# Side-chain edits in a minibinder against a Leptospira AlpA-family regulator

Target, an AlpA-family transcriptional regulator from Leptospira (possibly one domain of it): MNALATKTSKIKLSSHIRKLFYSPKEFGRILGKSEKTILRWDERGDFPFPRYDFGERSSGWLISDVEKWLNSRASKKDKT

Starting binder, 71 residues: NNMSEGEEEASEEMVREIRRKLRRLREYDPPIAELLLIVLRRMRHDPEFLRELRRVVEEILRDYEEAEAAQ

A model of the two together, with the target as the first chain:
Amino acid sequence: MNALATKTSKIKLSSHIRKLFYSPKEFGRILGKSEKTILRWDERGDFPFPRYDFGERSSGWLISDVEKWLNSRASKKDKT
Amino acid sequence: NNMSEGEEEASEEMVREIRRKLRRLREYDPPIAELLLIVLRRMRHDPEFLRELRRVVEEILRDYEEAEAAQ
Repeated sequence: MNALATKTSKIKLSSHIRKLFYSPKEFGRILGKSEKTILRWDERGDFPFPRYDFGERSSGWLISDVEKWLNSRASKKDKT
Repeated sequence: NNMSEGEEEASEEMVREIRRKLRRLREYDPPIAELLLIVLRRMRHDPEFLRELRRVVEEILRDYEEAEAAQ
């Protein structure tokens, strides 16, 4: 093992990020869709909030954005 | 109708505090610091979010500072 490979500090950034962001898998679970579907919808502009890219092929949406968006949909009054 | 100046001032102070911590974080991890600065700017009027962001930034900084001290 080359000692130089650990020059930059190693921390578990993902464990902290999950406190603020849903991953595509987590957001998909909320909506009952695959992560591939969620990413496709995001790419089309279907969500009114941004996706953030953390590097290493990881990205997500703010938990607060998703929850506010879900609440706004739940607060709509549909006649039943 | 008077605005809630106390709440606005508290949020502005928390924003400044978080920004200072993100400047420190930039010394360890520029990409994540820049991303969280964008998030901070966008979410600066949400006190509940700011408290959680502050907590997370403090945890990230602590991890980096501890890792640096162990070298």

Binder helix 2 lies against target strand residues Y52 to F54 and nearby L62 and D65. Binder helix 3 follows the target helix bearing L13, H16, K19 and L20. All structures and binding outcomes here are computed predictions, not measurements.

Each step edits the parent sequence, the best design so far. Edited residues belong to the binder, and their contact partners belong to the target.

## Polar contacts and the target's N-terminal loop

Step 1 combines D46R, E59Q and Y64F. In the parent, D46 and E59 form salt bridges with K68 and K19, respectively, and Y64 rests against I11. The variant's predicted grip is far looser. The binder shifts, R46 only grazes the target, Q59 hydrogen-bonds to H16, and F64 meets S9. Removing negative charge beside target lysines may contribute.

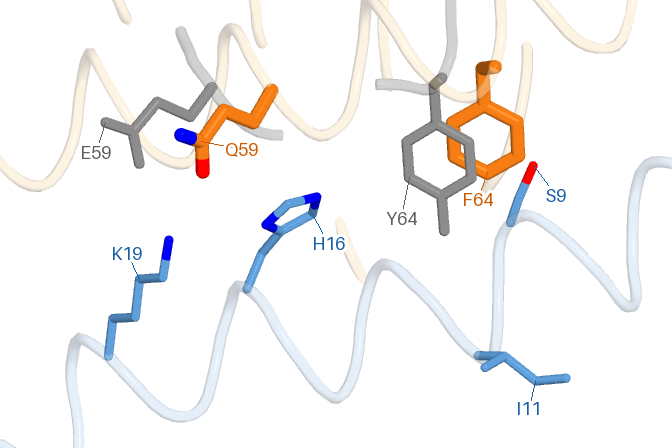
E59Q and Y64F near target S9, I11, H16 and K19, with old side chains gray, new ones orange and target residues blue. Throughout, dashed lines are the polar contacts of just the one model drawn; only those that persist from model to model count as bonds in the text.

Step 2 makes R42K, E59D and Y64R. R42 touches P50, hydrogen-bonds to Y52 and pairs with D65, while E59 and Y64 meet K19 and I11. The edits are predicted to disfavor complex formation. Both salt bridges survive and R64 hydrogen-bonds to S9, but K42 loses P50 and Y52. Lysine may be unable to serve several partners as arginine's broad guanidinium group does.

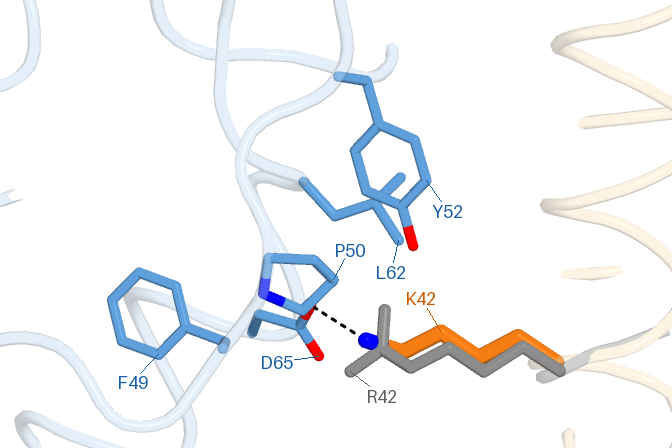
R42K beside target P50, Y52, L62 and D65.

Step 3 introduces R42W, D46A and E59Q, replacing the partners of D65, K68 and K19. The computed effect on binding is strongly detrimental. The binder cannot be placed reliably, so its new contacts are unknown, though losing these charge pairs together is a plausible cause.

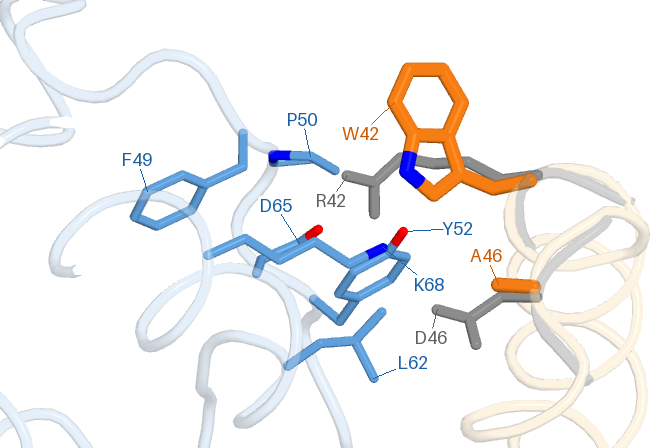
R42W and D46A, overlaid on the parent's pose, near target Y52, D65 and K68.

## The surface from target H16 to L62

Step 4 makes F49V and V56M. Binder F49 spans L20 and L62, and V56 sits against H16, K19 and L20. The modelled grip is looser. V49 only brushes target S64, and M56 keeps H16 and L20 but loses K19. Valine is probably too short to replace the aromatic ring.

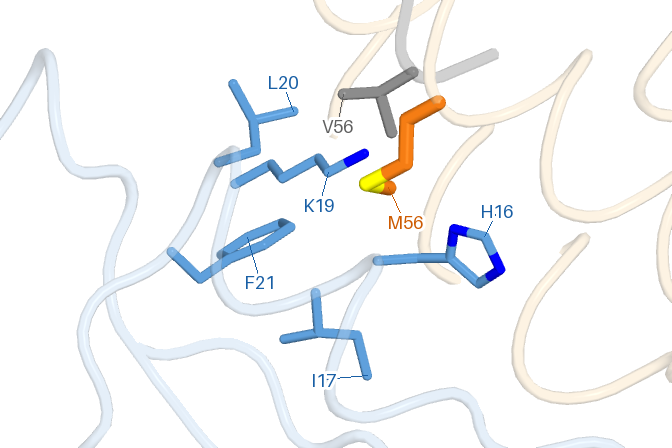
V56M beside target H16, K19 and L20.

Step 5 combines M14I, L40A and M43K. Of the old residues, only M43 steadily contacts the target, at L62. Predicted complex formation is essentially unaffected. K43 keeps L62 and pairs with D65, perhaps offsetting the loss of binder D46's salt bridge and binder F49's contact with L20. I14 and A40 stay off the interface, and the parent sequence is retained.

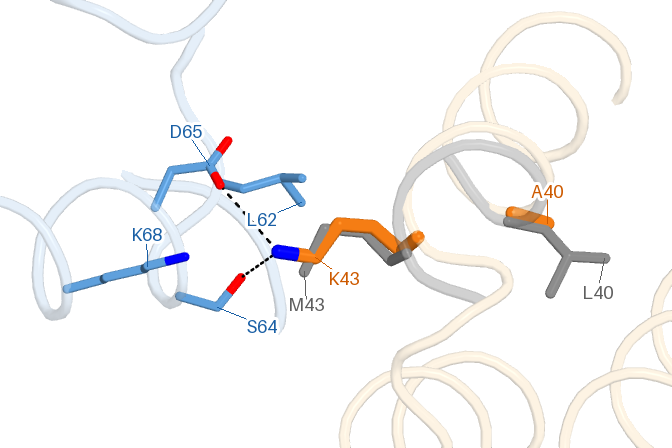
M43K and L40A with target L62, S64, D65 and K68.

Step 6 applies M43S and E59T to the partners of L62 and K19. The predicted effect is strongly detrimental. S43 has no stable contact, and T59 lies against H16. Uncovering hydrophobic L62 may be costly, although neither edit is tested alone.

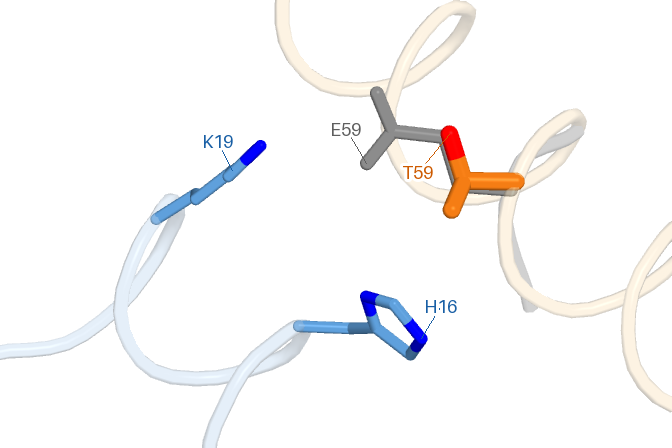
E59T beside target H16 and K19.

Step 7 makes F49I and I60F, where binder F49 covers L20 and L62, and I60 meets L13 and H16. The expected grip is far looser. I49 reaches only target S64. F60 adds I17, but binder I32 loses it, and binder D63 and Y64 leave I11. The added ring may crowd its neighbors while the removed one leaves a gap.

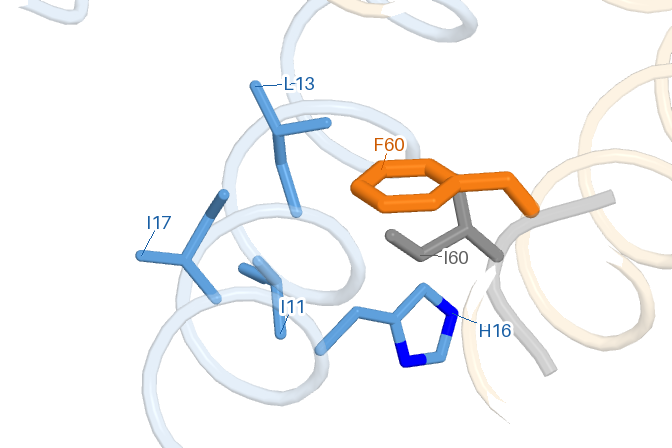
I60F among target I11, L13, H16 and I17.

Step 8 introduces E52I, L53I and E59N. E52 and L53 skim L20, and E59 pairs with K19. The edits are predicted to disfavor the complex. I52 stays marginal, I53 settles against L20, and N59 turns to H16. The added packing apparently fails to offset other changes, including lost salt bridges to K19 and K68.

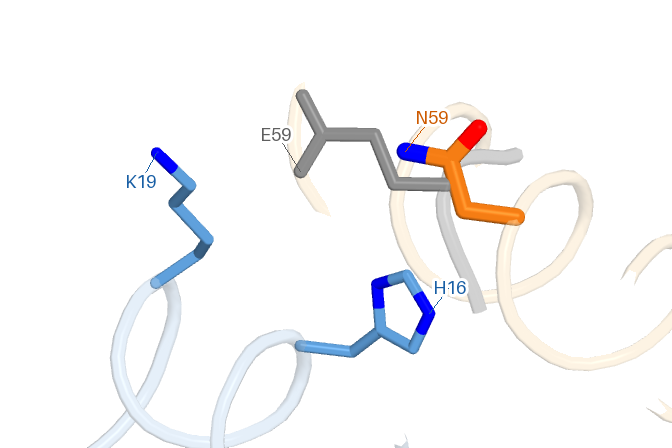
E59N beside target H16 and K19.

## The patch around target F21

Step 9 makes P31K and L36F. P31 has no stable contact, and L36 only grazes L20. The computed effect on binding is favorable, and both edits enter the parent sequence. F36 lies against I17, L20 and F21, while K31 merely brushes F54 and G55. Better filling of this hydrophobic patch is a likely reason, though the edits' contributions are not separated.

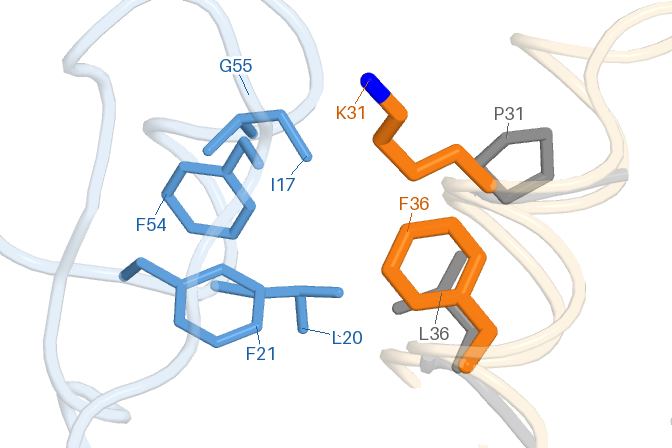
L36F and P31K with target I17, L20, F21, F54 and G55.

Step 10 combines V39L, R42F and Y64T. V39 touches Y52 and L62, R42 engages P50, Y52 and D65, and Y64 now meets T8 and I11. The predicted grip is far looser. No reliable binding arrangement emerges, as in step 3, which also puts an aromatic residue at position 42. Loss of arginine's polar bonds may contribute to both results.

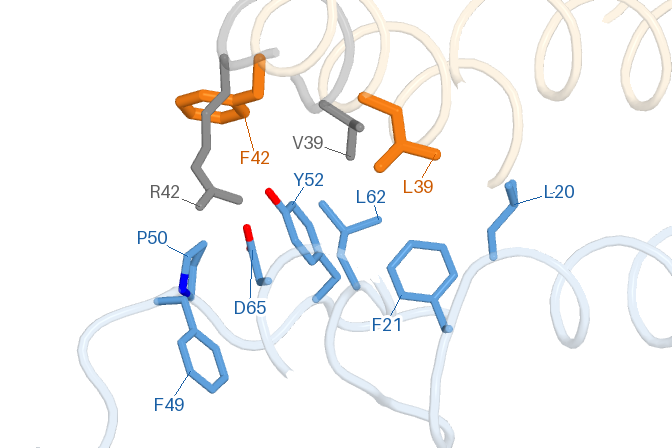
V39L and R42F near target F21, P50, Y52, L62 and D65.

Step 11 makes F36Y, E52M and V56I, all at residues touching L20. In the model, the edits disfavor complex formation. All retain L20, but Y36 loses I17 and I56 loses H16. The tyrosine hydroxyl may fit poorly in a tight, nonpolar space.

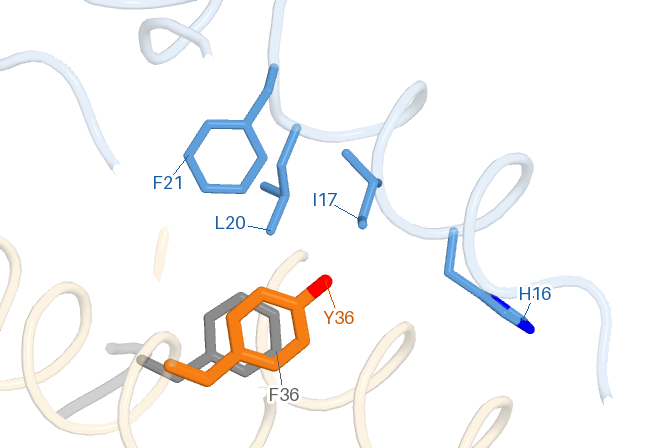
F36Y beside target H16, I17, L20 and F21.

## Binder helix 2 and the C-terminal region

Step 12 introduces M43H, I60R and D63L. M43 covers L62, I60 meets L13 and H16, and D63 touches I11 and hydrogen-bonds to H16. The predicted effect is strongly detrimental. The complex has no dependable geometry, possibly because arginine brings charge to a hydrophobic contact and leucine cannot supply the hydrogen bond.

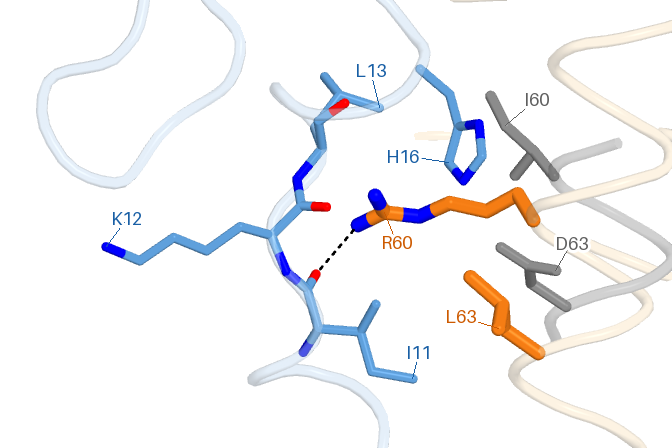
I60R and D63L near target I11, L13 and H16.

Step 13 makes R42N, M43Y and A67S. R42 engages P50, Y52 and D65, M43 touches L62, and A67 skims the target's N-terminal loop. The modelled grip is looser. Y43 hydrogen-bonds to D65 and S67 to the K10 backbone, but N42 scarcely reaches Y52. The new bonds probably do not replace the arginine network.

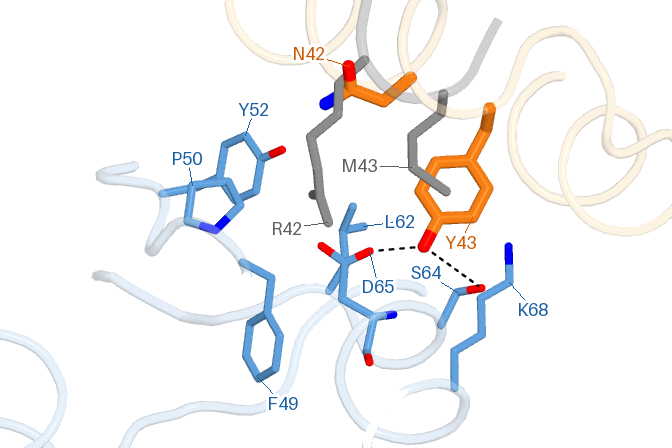
M43Y and R42N with target P50, Y52, L62, S64 and D65.

Step 14 joins M43Y with I60V and A67M, altering contacts with L62, with L13 and H16, and with the N-terminal loop. The edits are predicted to disfavor the complex. Y43 again bonds to D65, V60 keeps its partners, and M67 lies along S9 to I11. Binder I32 loses I17, but the contacts do not clearly explain the result.

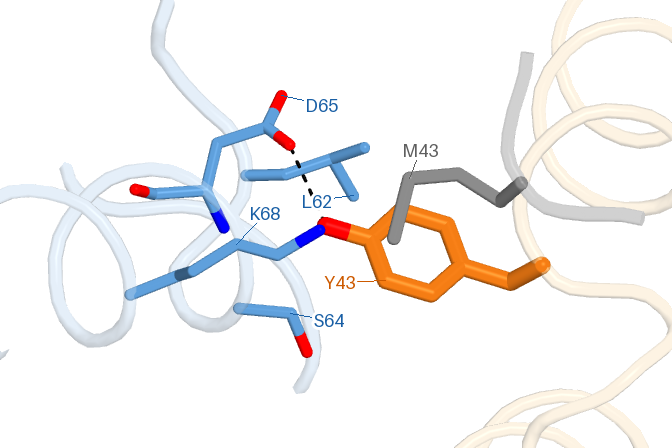
M43Y beside target L62, S64, D65 and K68.

Step 15 makes F36W and Q71M. F36 contacts I17, L20 and F21, and Q71 grazes K7. The computed effect is strongly detrimental. M71 rests against K7, while W36, like Y36, loses I17. This suggests that the patch accommodates little more than phenylalanine.

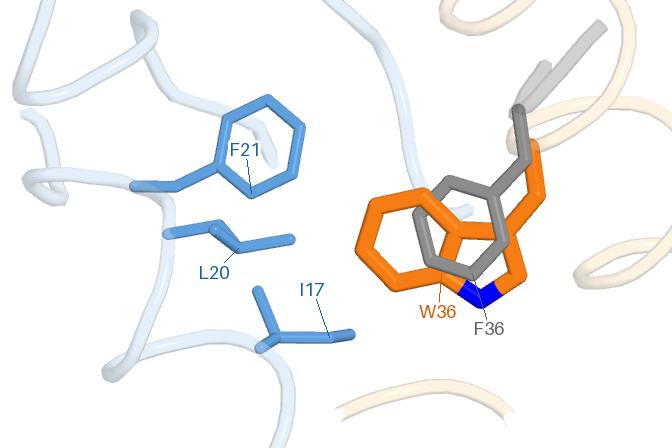
F36W beside target I17, L20 and F21.

## The target strand and the H16 face

Step 16 combines D29N, L35T and E59G. D29 brushes L13, L35 contacts F21, Y52 and F54, and E59 bonds to H16 and K19. The predicted grip is tighter, and all three edits join the parent sequence. T35 keeps Y52 and F54 and hydrogen-bonds to the D53 backbone, while N29 and G59 make only glancing contact. Binder K31 gains a salt bridge to D53 and binder V39 reaches F21, although F36 loses I17 and L20. Polar anchoring on the strand may outweigh these losses, but no edit is isolated. The K19 salt bridge is evidently dispensable here, so its loss may not account for earlier setbacks.

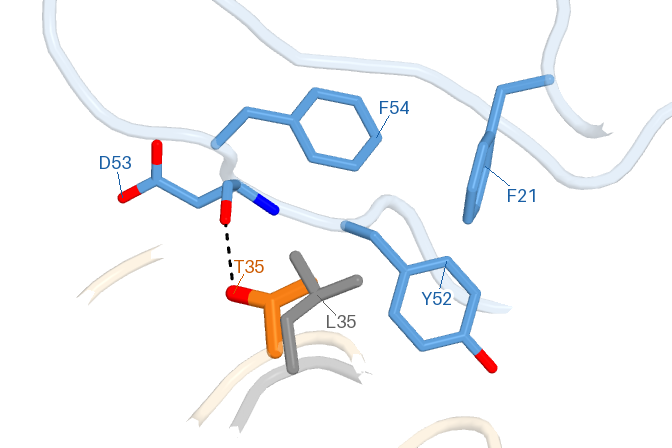
L35T beside target F21, Y52, D53 and F54.

Step 17 makes G59S and I60H. G59 skims H16, and I60 sits against L13 and H16. The edits are predicted to disfavor complex formation strongly. S59 contacts H16 and H60 keeps both partners, but binder D63 and Y64 lose I11. The same loss accompanies I60F, suggesting that a ring here displaces the end of helix 3.

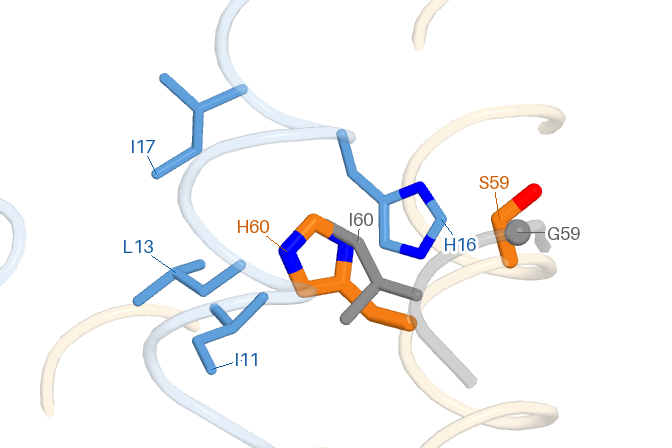
I60H and G59S with target I11, L13, H16 and I17.

## The whole interface

The best design comes from step 16 and carries D29N, P31K, L35T, L36F and E59G. It is predicted to bind far better than the start, with a confidently modelled interface.

Final binder: NNMSEGEEEASEEMVREIRRKLRRLREYNPKIAETFLIVLRRMRHDPEFLRELRRVVEGILRDYEEAEAAQ

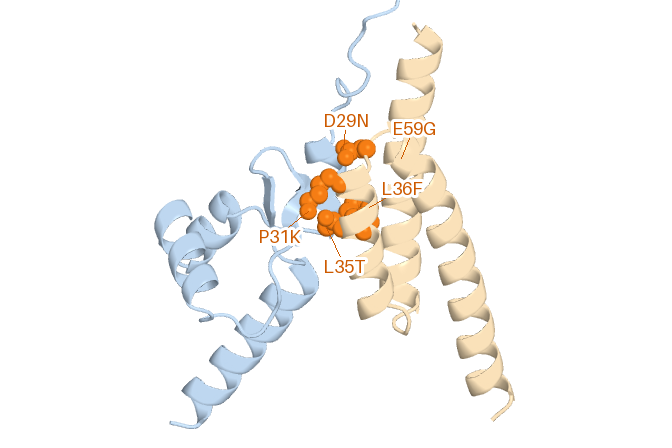
The final complex, with the target pale blue, the binder pale orange and side chains that differ from the start as orange spheres.

The predictions favor closely fitted hydrophobic residues flanked by polar anchors. On binder helix 2, I32, F36 and V39 cover target L13, I17, F21, Y52 and F54. A long, flexible side chain at 43, methionine or lysine, suits target L62. Positively charged K31 and the small, hydroxyl-bearing T35 engage target D53, and arginine at 42 links target Y52 and D65.

On helix 3, the favored design keeps aromatic F49 against target L20 and L62, and branched aliphatic V56 and I60 along the target helix. D63 hydrogen-bonds to target H16 and, with Y64, covers target I11. Position 59 need not be acidic.

The predictions disfavor variants that replace R42, enlarge the ring at 36, shorten 49, or put a ring or a positive charge at 60. Because every step combines edits, these preferences for single positions remain inferences.